# Designing a nanobody against Enhancer of rudimentary homolog

Target, Enhancer of rudimentary homolog: QSHTILLVQPTKRPEGRTYADYESVNECMEGVCKMYEEHLKRMNPNSPSITYDISQLFDFIDDLADLSCLVYRADTQTYQPYNKDWIKEKIYVLLRRQAQQAGK

Starting nanobody, the first reference: EVQLVESGGGLVQPGGSLRLSCAASGFDFKYALLYWVRQAPGKGLEWVATIISDGSNIYYVDSVKGRFTISRDNAKKSLYLQMNSLRAEDTAVYYCARLVISFSTEDGDSRYLSYRGQGTLVTVSS

This is the structural model for those sequences.
């Protein structure tokens, strides 16, 4: 359980920068998924449910001007920075594990 | 309708090679997360390898690294698994699979749907 800060810059304009904090890396990765899901909800306002492939999420992440996170390390009392590629890896691992648990 | 059809399984001696194929239809193949899972006799499903969209994200279970190669051909809507240096423990039914995420726009609940084909049997035996 590591306090995690997500840093988001949607476009090249720096005034659009924002952040969110989470109690864990997994919660942060779920938060990234939710950010994309909110985007999809805005594009499809009348749909009761929406389906997507993980590669569409990864394309969305790549189109952001910047996305990174800071993960707290208790042993050094510092935050370690991680980039888009690391975030995509962690999202993949999370979703694969959940798909295996869901079964058929 | 989504369809995944595996082929290329068979009987092979230890140290041999096989190439599995999966023909896909009914979805936008270029956006898909595709993977191979296998089920050995009397065991559960084991994830083997994954490839995402353009081939830039490829992952393997440790037991097959260096021996198996996953690839895709987006023009043919086909997924492949090249299996080299086969061992008896590789004996299993191999399935081609696709991961999909679905969420409710009202409450935000997410579901993870895995669609797979009927499988192709690989037997590695002397």
């Amino acid at each position: 359980q590591s306090h995690t800060i997500l840093l988001v810059q949607p476009t090249k304009r720096p005034e659009g920068r924002t952040y969110a904090d989470y109690e864990s890396v997994n919660e942060c990765m779920e938060g990234v998924c939710k950010m994309y899901e909110e985007h999809l909800k805005r594009m499809n306002p009348n749909s009761p449910s929406i389906t997507y492939d993980i590669s569409q999420l990864f394309d969305f992440i790549d189109d952001l001007a910047d996305l990174s996170c800071l993960v707290y390390r208790a042993d050094t009392q510092t935050y370690q920075p991680y980039n888009k590629d690391w975030i995509k890896e962690k999202i993949y691992v999370l979703l694969r594990r959940q798909a295996q648990q869901a079964g058929k | 309708e989504v369809q995944l059809v595996e082929s290329g399984g068979g009987l092979v001696q230890p140290g041999g090679s096989l190439r599995l194929s999966c023909a896909a239809s009914g979805f936008d193949f270029k956006y898909a997360l595709l993977y191979w899972v296998r089920q050995a006799p009397g065991k559960g499903l084991e994830w083997v390898a994954t490839i995402i969209s353009d081939g830039s994200n490829i992952y393997y279970v440790d037991s097959v690294k260096g021996r198996f190669t996953i690839s895709r051909d987006n023009a043919k809507k086909s997924l492949y698994l090249q299996m080299n240096s086969l061992r008896a423990e590789d004996t299993a039914v191999y399935y081609c699979a696709r991961l999909v995420i679905s969420f409710s726009t009202e409450d935000g609940d997410s579901r993870y749907l895995s669609y797979r084909g009927q499988g192709t049997l690989v037997t590695v035996s002397s």

All structures and binding outcomes here are computer predictions, not measurements.

## CDR1, CDR2 and the CDR3 strand

Problem. Binder Leu33, in CDR1, rests against target Ile54 and Tyr92. True or false: changing leucine 33 to glutamate alters predicted binding very little.

Solution. False; predicted binding deteriorates. Glu33 keeps target Ile54 but loses Tyr92, probably because a charge suits this hydrophobic patch poorly.

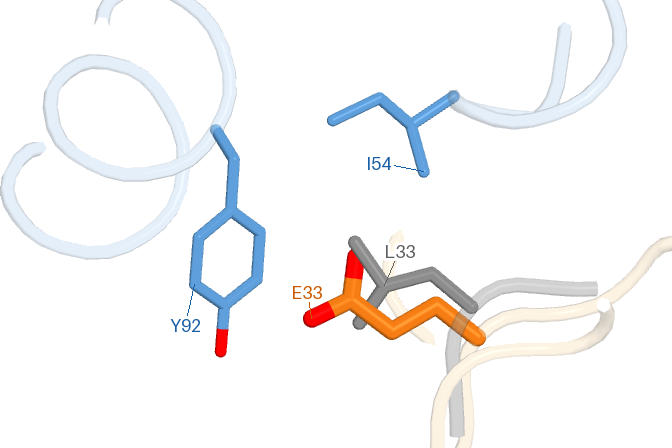
Leucine 33 (gray) to glutamate (orange), with target Ile54 and Tyr92 in blue. Dashes in these pictures mark polar contacts in a single prediction; the text goes by what most predictions agree on, which may be fewer bonds.

Problem. Binder Ser102, in CDR3, hydrogen-bonds to target Thr51. Is modelled binding lower or higher after changing serine 102 to glycine?

Solution. Neither; it is essentially the same, and the reference stays. Gly102 only grazes target Ile50 and Thr51, so the hydrogen bond seems dispensable.

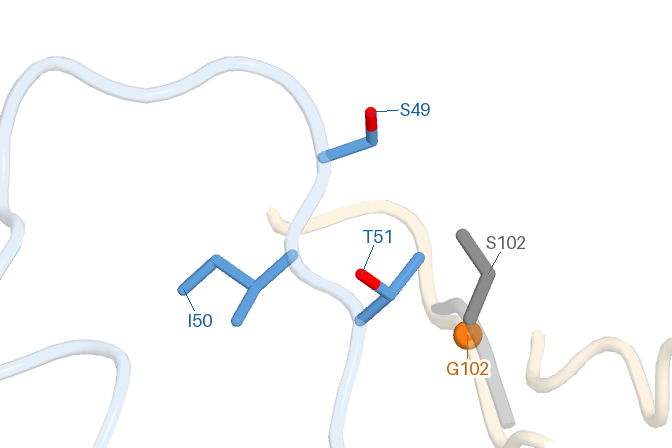
Serine 102 to glycine, with target Ser49, Ile50 and Thr51.

Problem. Binder Ile101 pairs backbones with target Tyr52 and touches Ile54 and Leu95. Binder Tyr112 lies against target Leu95, Gln98 and Ala99. Does changing isoleucine 101 to tyrosine and tyrosine 112 to glutamine cost any predicted binding?

Solution. Yes, predicted binding drops. Tyr101 keeps the pairing but loses target Ile54, while Gln112 hydrogen-bonds to the target helix. Poorer hydrophobic packing may be responsible, though neither change is isolated.

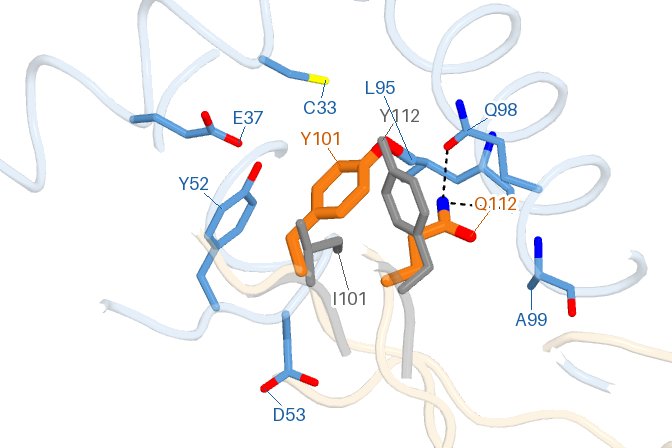
Isoleucine 101 to tyrosine and tyrosine 112 to glutamine, with target Tyr52, Leu95, Gln98 and Ala99.

Problem. Binder Ala32 grazes target Asp53 and Ser55, and binder Tyr59, in CDR2, meets target Glu89 and Tyr92. Categorise alanine 32 to leucine with tyrosine 59 to aspartate: predicted to enhance affinity, reduce it or be neutral.

Solution. Neutral, by prediction, and neither is kept. Leu32 stays peripheral, while Asp59 hydrogen-bonds to target Gln100. New contacts elsewhere may offset the lost aromatic packing.

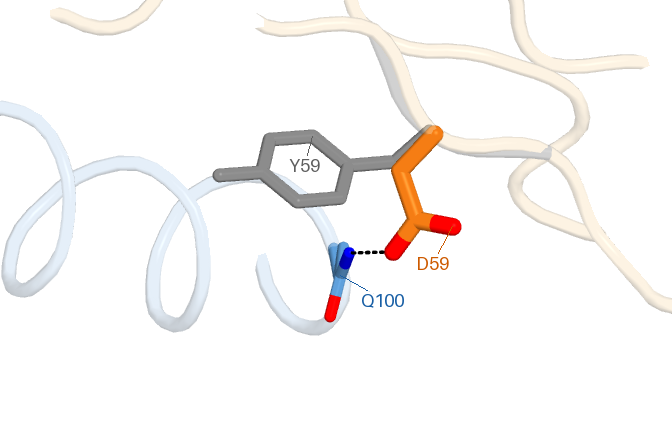
Tyrosine 59 to aspartate, with target Gln100 and the old binder overlaid on the new pose.

Problem. Binder Phe103 nestles among target Glu37, Leu40, Ile50 and Tyr52, while binder Tyr59 meets target Glu89 and Tyr92. Would you estimate that tyrosine 59 to tryptophan with phenylalanine 103 to valine strengthens, weakens or preserves binding?

Solution. Weakens, by the computed estimate. Trp59 keeps both partners and adds a hydrogen bond to target Glu89. Val103 retains a backbone bond to target Ile50 but packs against only Glu37. Losing the phenyl ring is a plausible cause, though it is not tested alone.

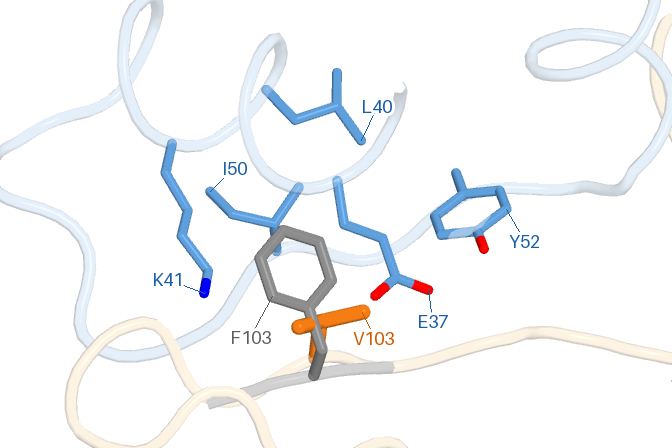
Phenylalanine 103 to valine, with target Glu37, Leu40, Ile50 and Tyr52.

Problem. Binder Ile52 touches target Ser55 and Phe58; binder Ile101 touches target Tyr52, Ile54 and Leu95. True or false: isoleucine 52 to valine with isoleucine 101 to glutamate alters predicted binding very little.

Solution. False; predicted binding deteriorates. Val52 keeps only target Phe58. Glu101 still pairs with target Tyr52 but loses Ile54 and Leu95 and approaches Glu37. Repulsion and lost packing may both contribute.

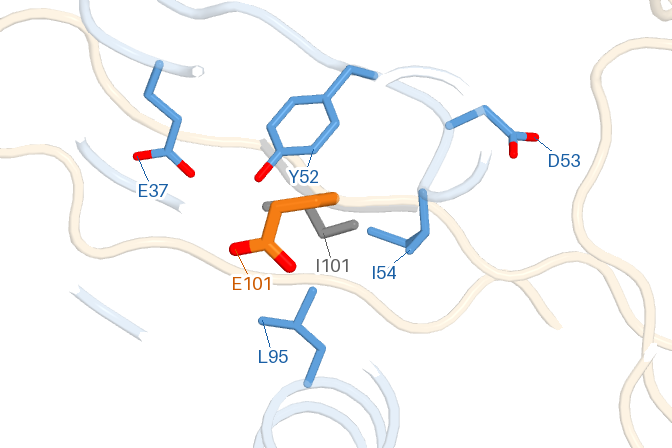
Isoleucine 101 to glutamate, with target Glu37, Tyr52, Ile54 and Leu95.

## The CDR3 loop and the interface rim

Problem. Binder Arg111, in CDR3, has no lasting contact with the target. Is modelled binding lower or higher after changing arginine 111 to aspartate?

Solution. Higher in the model, and this mutant becomes the reference. Asp111 also lacks a stable partner, so the contacts do not explain the gain.

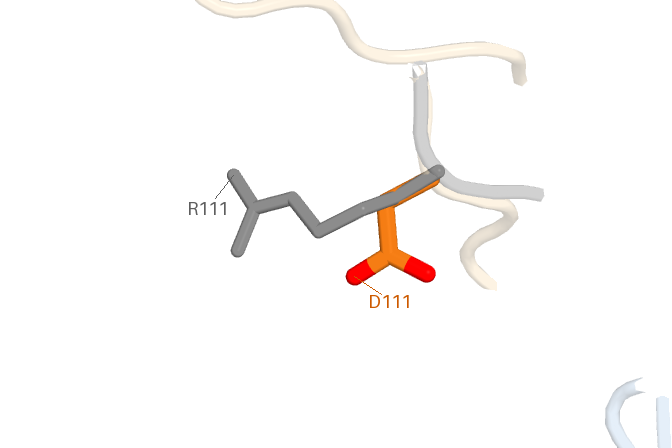
Arginine 111 to aspartate, with no target residue near enough to draw.

Problem. Binder Ser53, in CDR2, brushes target Ser55. Does changing serine 53 to methionine cost any predicted binding?

Solution. Yes, predicted binding falls. Met53 finds no consistent partner; perhaps a small polar residue suits this loop better.

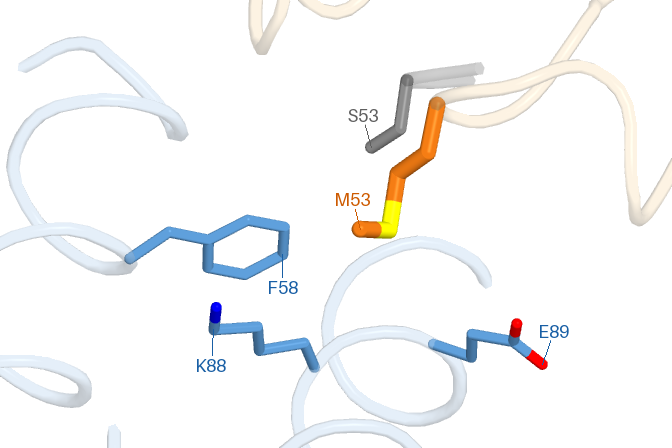
Serine 53 to methionine, with target Phe58, Lys88 and Glu89 and the old binder overlaid on the new pose.

Problem. Binder Ala32 grazes target Asp53, and binder Thr105 hydrogen-bonds with target Lys41, Ser47 and Pro48. Categorise alanine 32 to leucine with threonine 105 to histidine: predicted to enhance affinity, reduce it or be neutral.

Solution. Predicted affinity is greatly reduced. Leu32 remains peripheral. His105 bonds to the backbone of target Asn44 and Ser47 but gives up the bonds to Lys41 and Pro48. Since Leu32 appears earlier in a neutral pair, suspicion falls on the histidine, without proof.

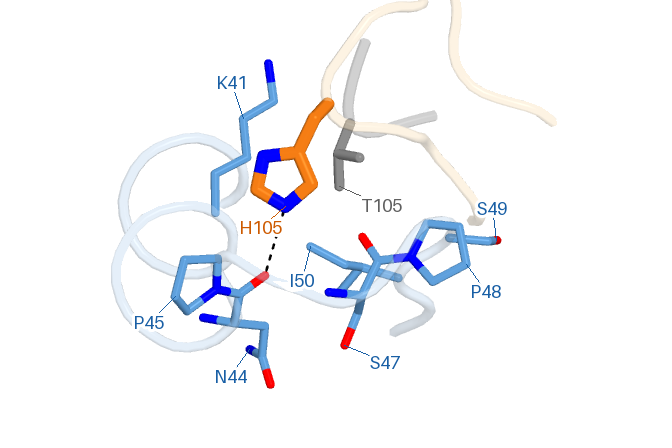
Threonine 105 to histidine, with target Lys41, Asn44, Ser47 and Pro48.

Problem. Binder Leu33 now touches target Ile54 and bonds through its backbone to target Asp53. Would you estimate that leucine 33 to lysine strengthens, weakens or preserves binding?

Solution. Weakens it sharply, by the computed estimate. The binder cannot be placed reliably, so its new contacts are unknown. With both charges faring poorly, this position probably needs a nonpolar side chain.

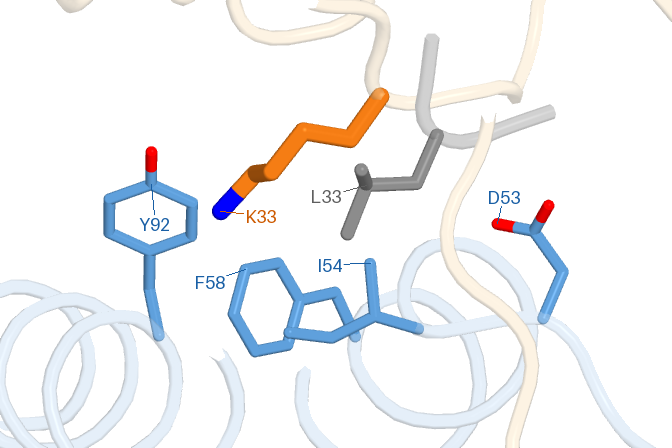
Leucine 33 to lysine, with target Asp53, Ile54, Phe58 and Tyr92.

## The target's helices and the loops facing them

Problem. Binder Leu99 now touches target Ala99. Binder Tyr112 lies along target Leu95, Gln98 and Ala99, hydrogen-bonding to Gln98. True or false: leucine 99 to phenylalanine with tyrosine 112 to phenylalanine alters predicted binding very little.

Solution. False; predicted binding improves, and both changes join Asp111 in the reference. Phe99 reaches target Ile54, while Phe112 keeps the packing without the hydrogen bond. Nonpolar rings seem to suit this surface, though neither change can take sole credit.

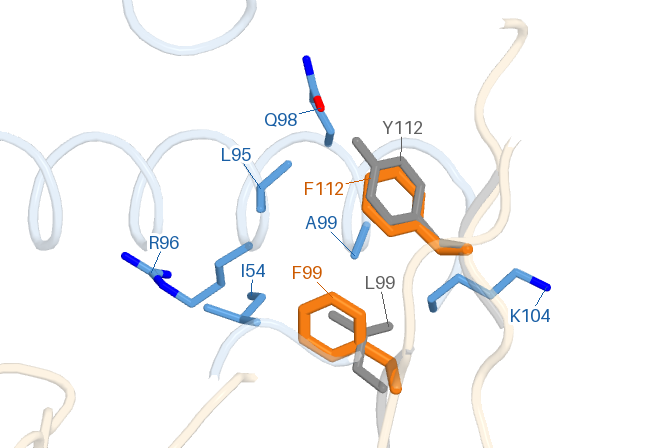
Leucine 99 and tyrosine 112 to phenylalanine, with target Ile54, Leu95, Gln98 and Ala99.

Problem. Binder Asn57, in CDR2, leans on target Phe58. Is modelled binding lower or higher after changing asparagine 57 to lysine?

Solution. Far lower in the model. Lys57 leaves target Phe58 and scarcely reaches Glu89, and binder Phe99 shifts from target Ile54 to Leu95. The long, charged chain may disturb how the binder sits.

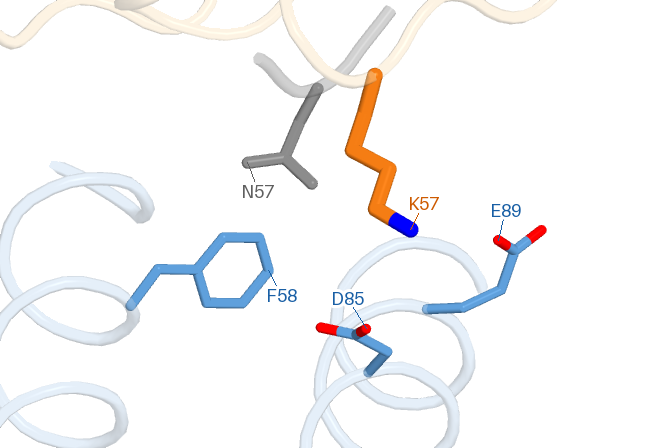
Asparagine 57 to lysine, with target Phe58, Asp85 and Glu89.

Problem. Binder Ala32 lightly touches target Asp53 and Ser55. Does changing alanine 32 to tyrosine cost any predicted binding?

Solution. Yes, predicted binding declines. Tyr32 presses against target Asp53, but binder Tyr31 and Ile52 lose contacts with target Ser55. The ring may displace its neighbours.

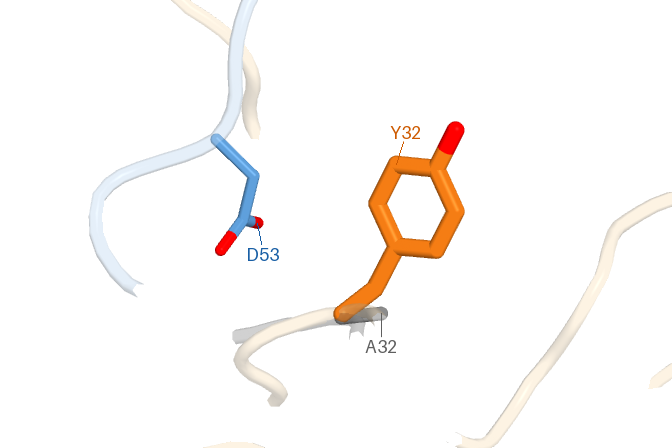
Alanine 32 to tyrosine, with target Asp53.

Problem. Binder Ser53 still brushes target Ser55. Categorise serine 53 to methionine on the current reference: predicted to enhance affinity, reduce it or be neutral.

Solution. Predicted affinity is again reduced. This time Met53 rests on target Ser55, while binder Phe99 loses target Ile54. Methionine fares worse with or without a partner, suggesting that the loop itself prefers serine.

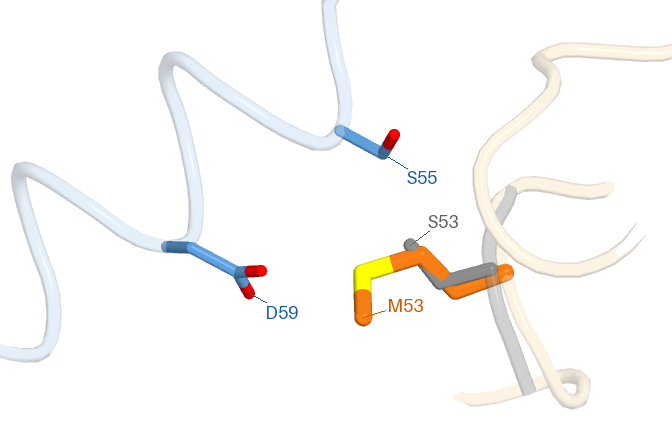
Serine 53 to methionine, with target Ser55 and Asp59.

Problem. Binder Thr50 hydrogen-bonds to target Tyr92, and binder Ser110 skims target Lys34 and Glu37. Would you estimate that threonine 50 to tyrosine with serine 110 to arginine strengthens, weakens or preserves binding?

Solution. Weakens, by the computed estimate. Tyr50 touches target Tyr92 without the hydrogen bond. Arg110 forms salt bridges with target Glu30 and Glu37 but sits near the positive Lys34. The lost bond or the repulsion may outweigh those bridges.

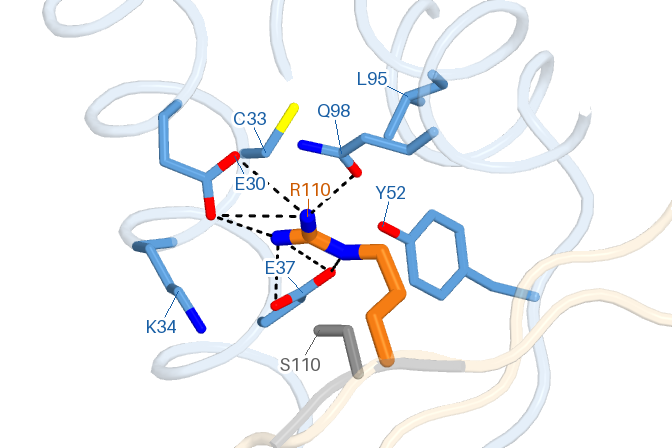
Serine 110 to arginine, with target Glu30, Lys34 and Glu37.

Problem. Binder Asp109, in CDR3, has no stable target partner. True or false: changing aspartate 109 to arginine alters predicted binding very little.

Solution. False; predicted binding improves, and the change is kept. Arg109 has no stable partner either. Binder Trp47, Tyr59 and Ser102 gain contacts with target Lys104, Glu89 and Thr51 respectively, so the effect may be indirect.

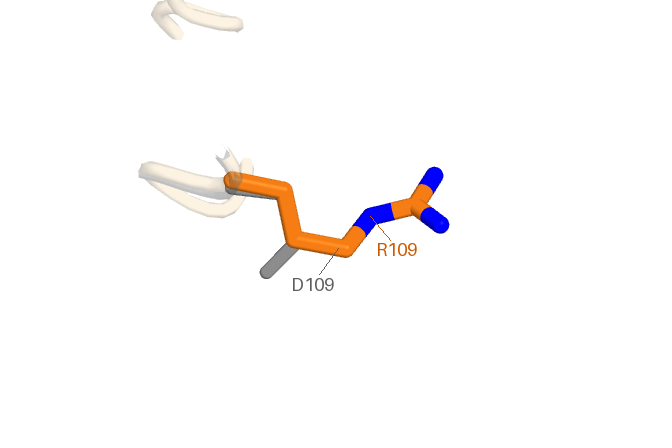
Aspartate 109 to arginine, with no target residue near enough to draw.

## The whole interface

The best design combines leucine 99 to phenylalanine, aspartate 109 to arginine, arginine 111 to aspartate and tyrosine 112 to phenylalanine. It is predicted to bind far better than the start, with a confidently modelled interface.

Final sequence: EVQLVESGGGLVQPGGSLRLSCAASGFDFKYALLYWVRQAPGKGLEWVATIISDGSNIYYVDSVKGRFTISRDNAKKSLYLQMNSLRAEDTAVYYCARFVISFSTEDGRSDFLSYRGQGTLVTVSS

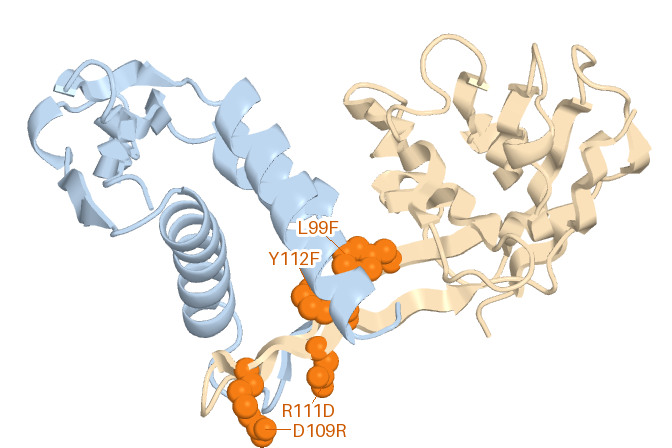
The final complex, with the target pale blue, the binder pale orange and the changed side chains as orange spheres.

The predictions favor a CDR3 that pairs its backbone with target Ile50 and Tyr52, carrying an aliphatic Ile101, an aromatic Phe103 and a compact, hydrogen-bonding Thr105. Together, nonpolar rings at binder positions 99 and 112 suit the surface around target Ile54 and Ala99. Binder Arg109 and Asp111 are favored despite lacking steady contacts.

In the other binder loops, the predictions favor hydrophobic Leu33 against target Ile54, Asn57 against target Phe58, small residues at 32 and 53, and possibly the Thr50 hydrogen bond to target Tyr92. They argue against charge at binder position 33, lysine at 57, tyrosine at 32, methionine at 53 and, less certainly, glutamate at 101. New contacts, even salt bridges, may not repay the loss of existing ones.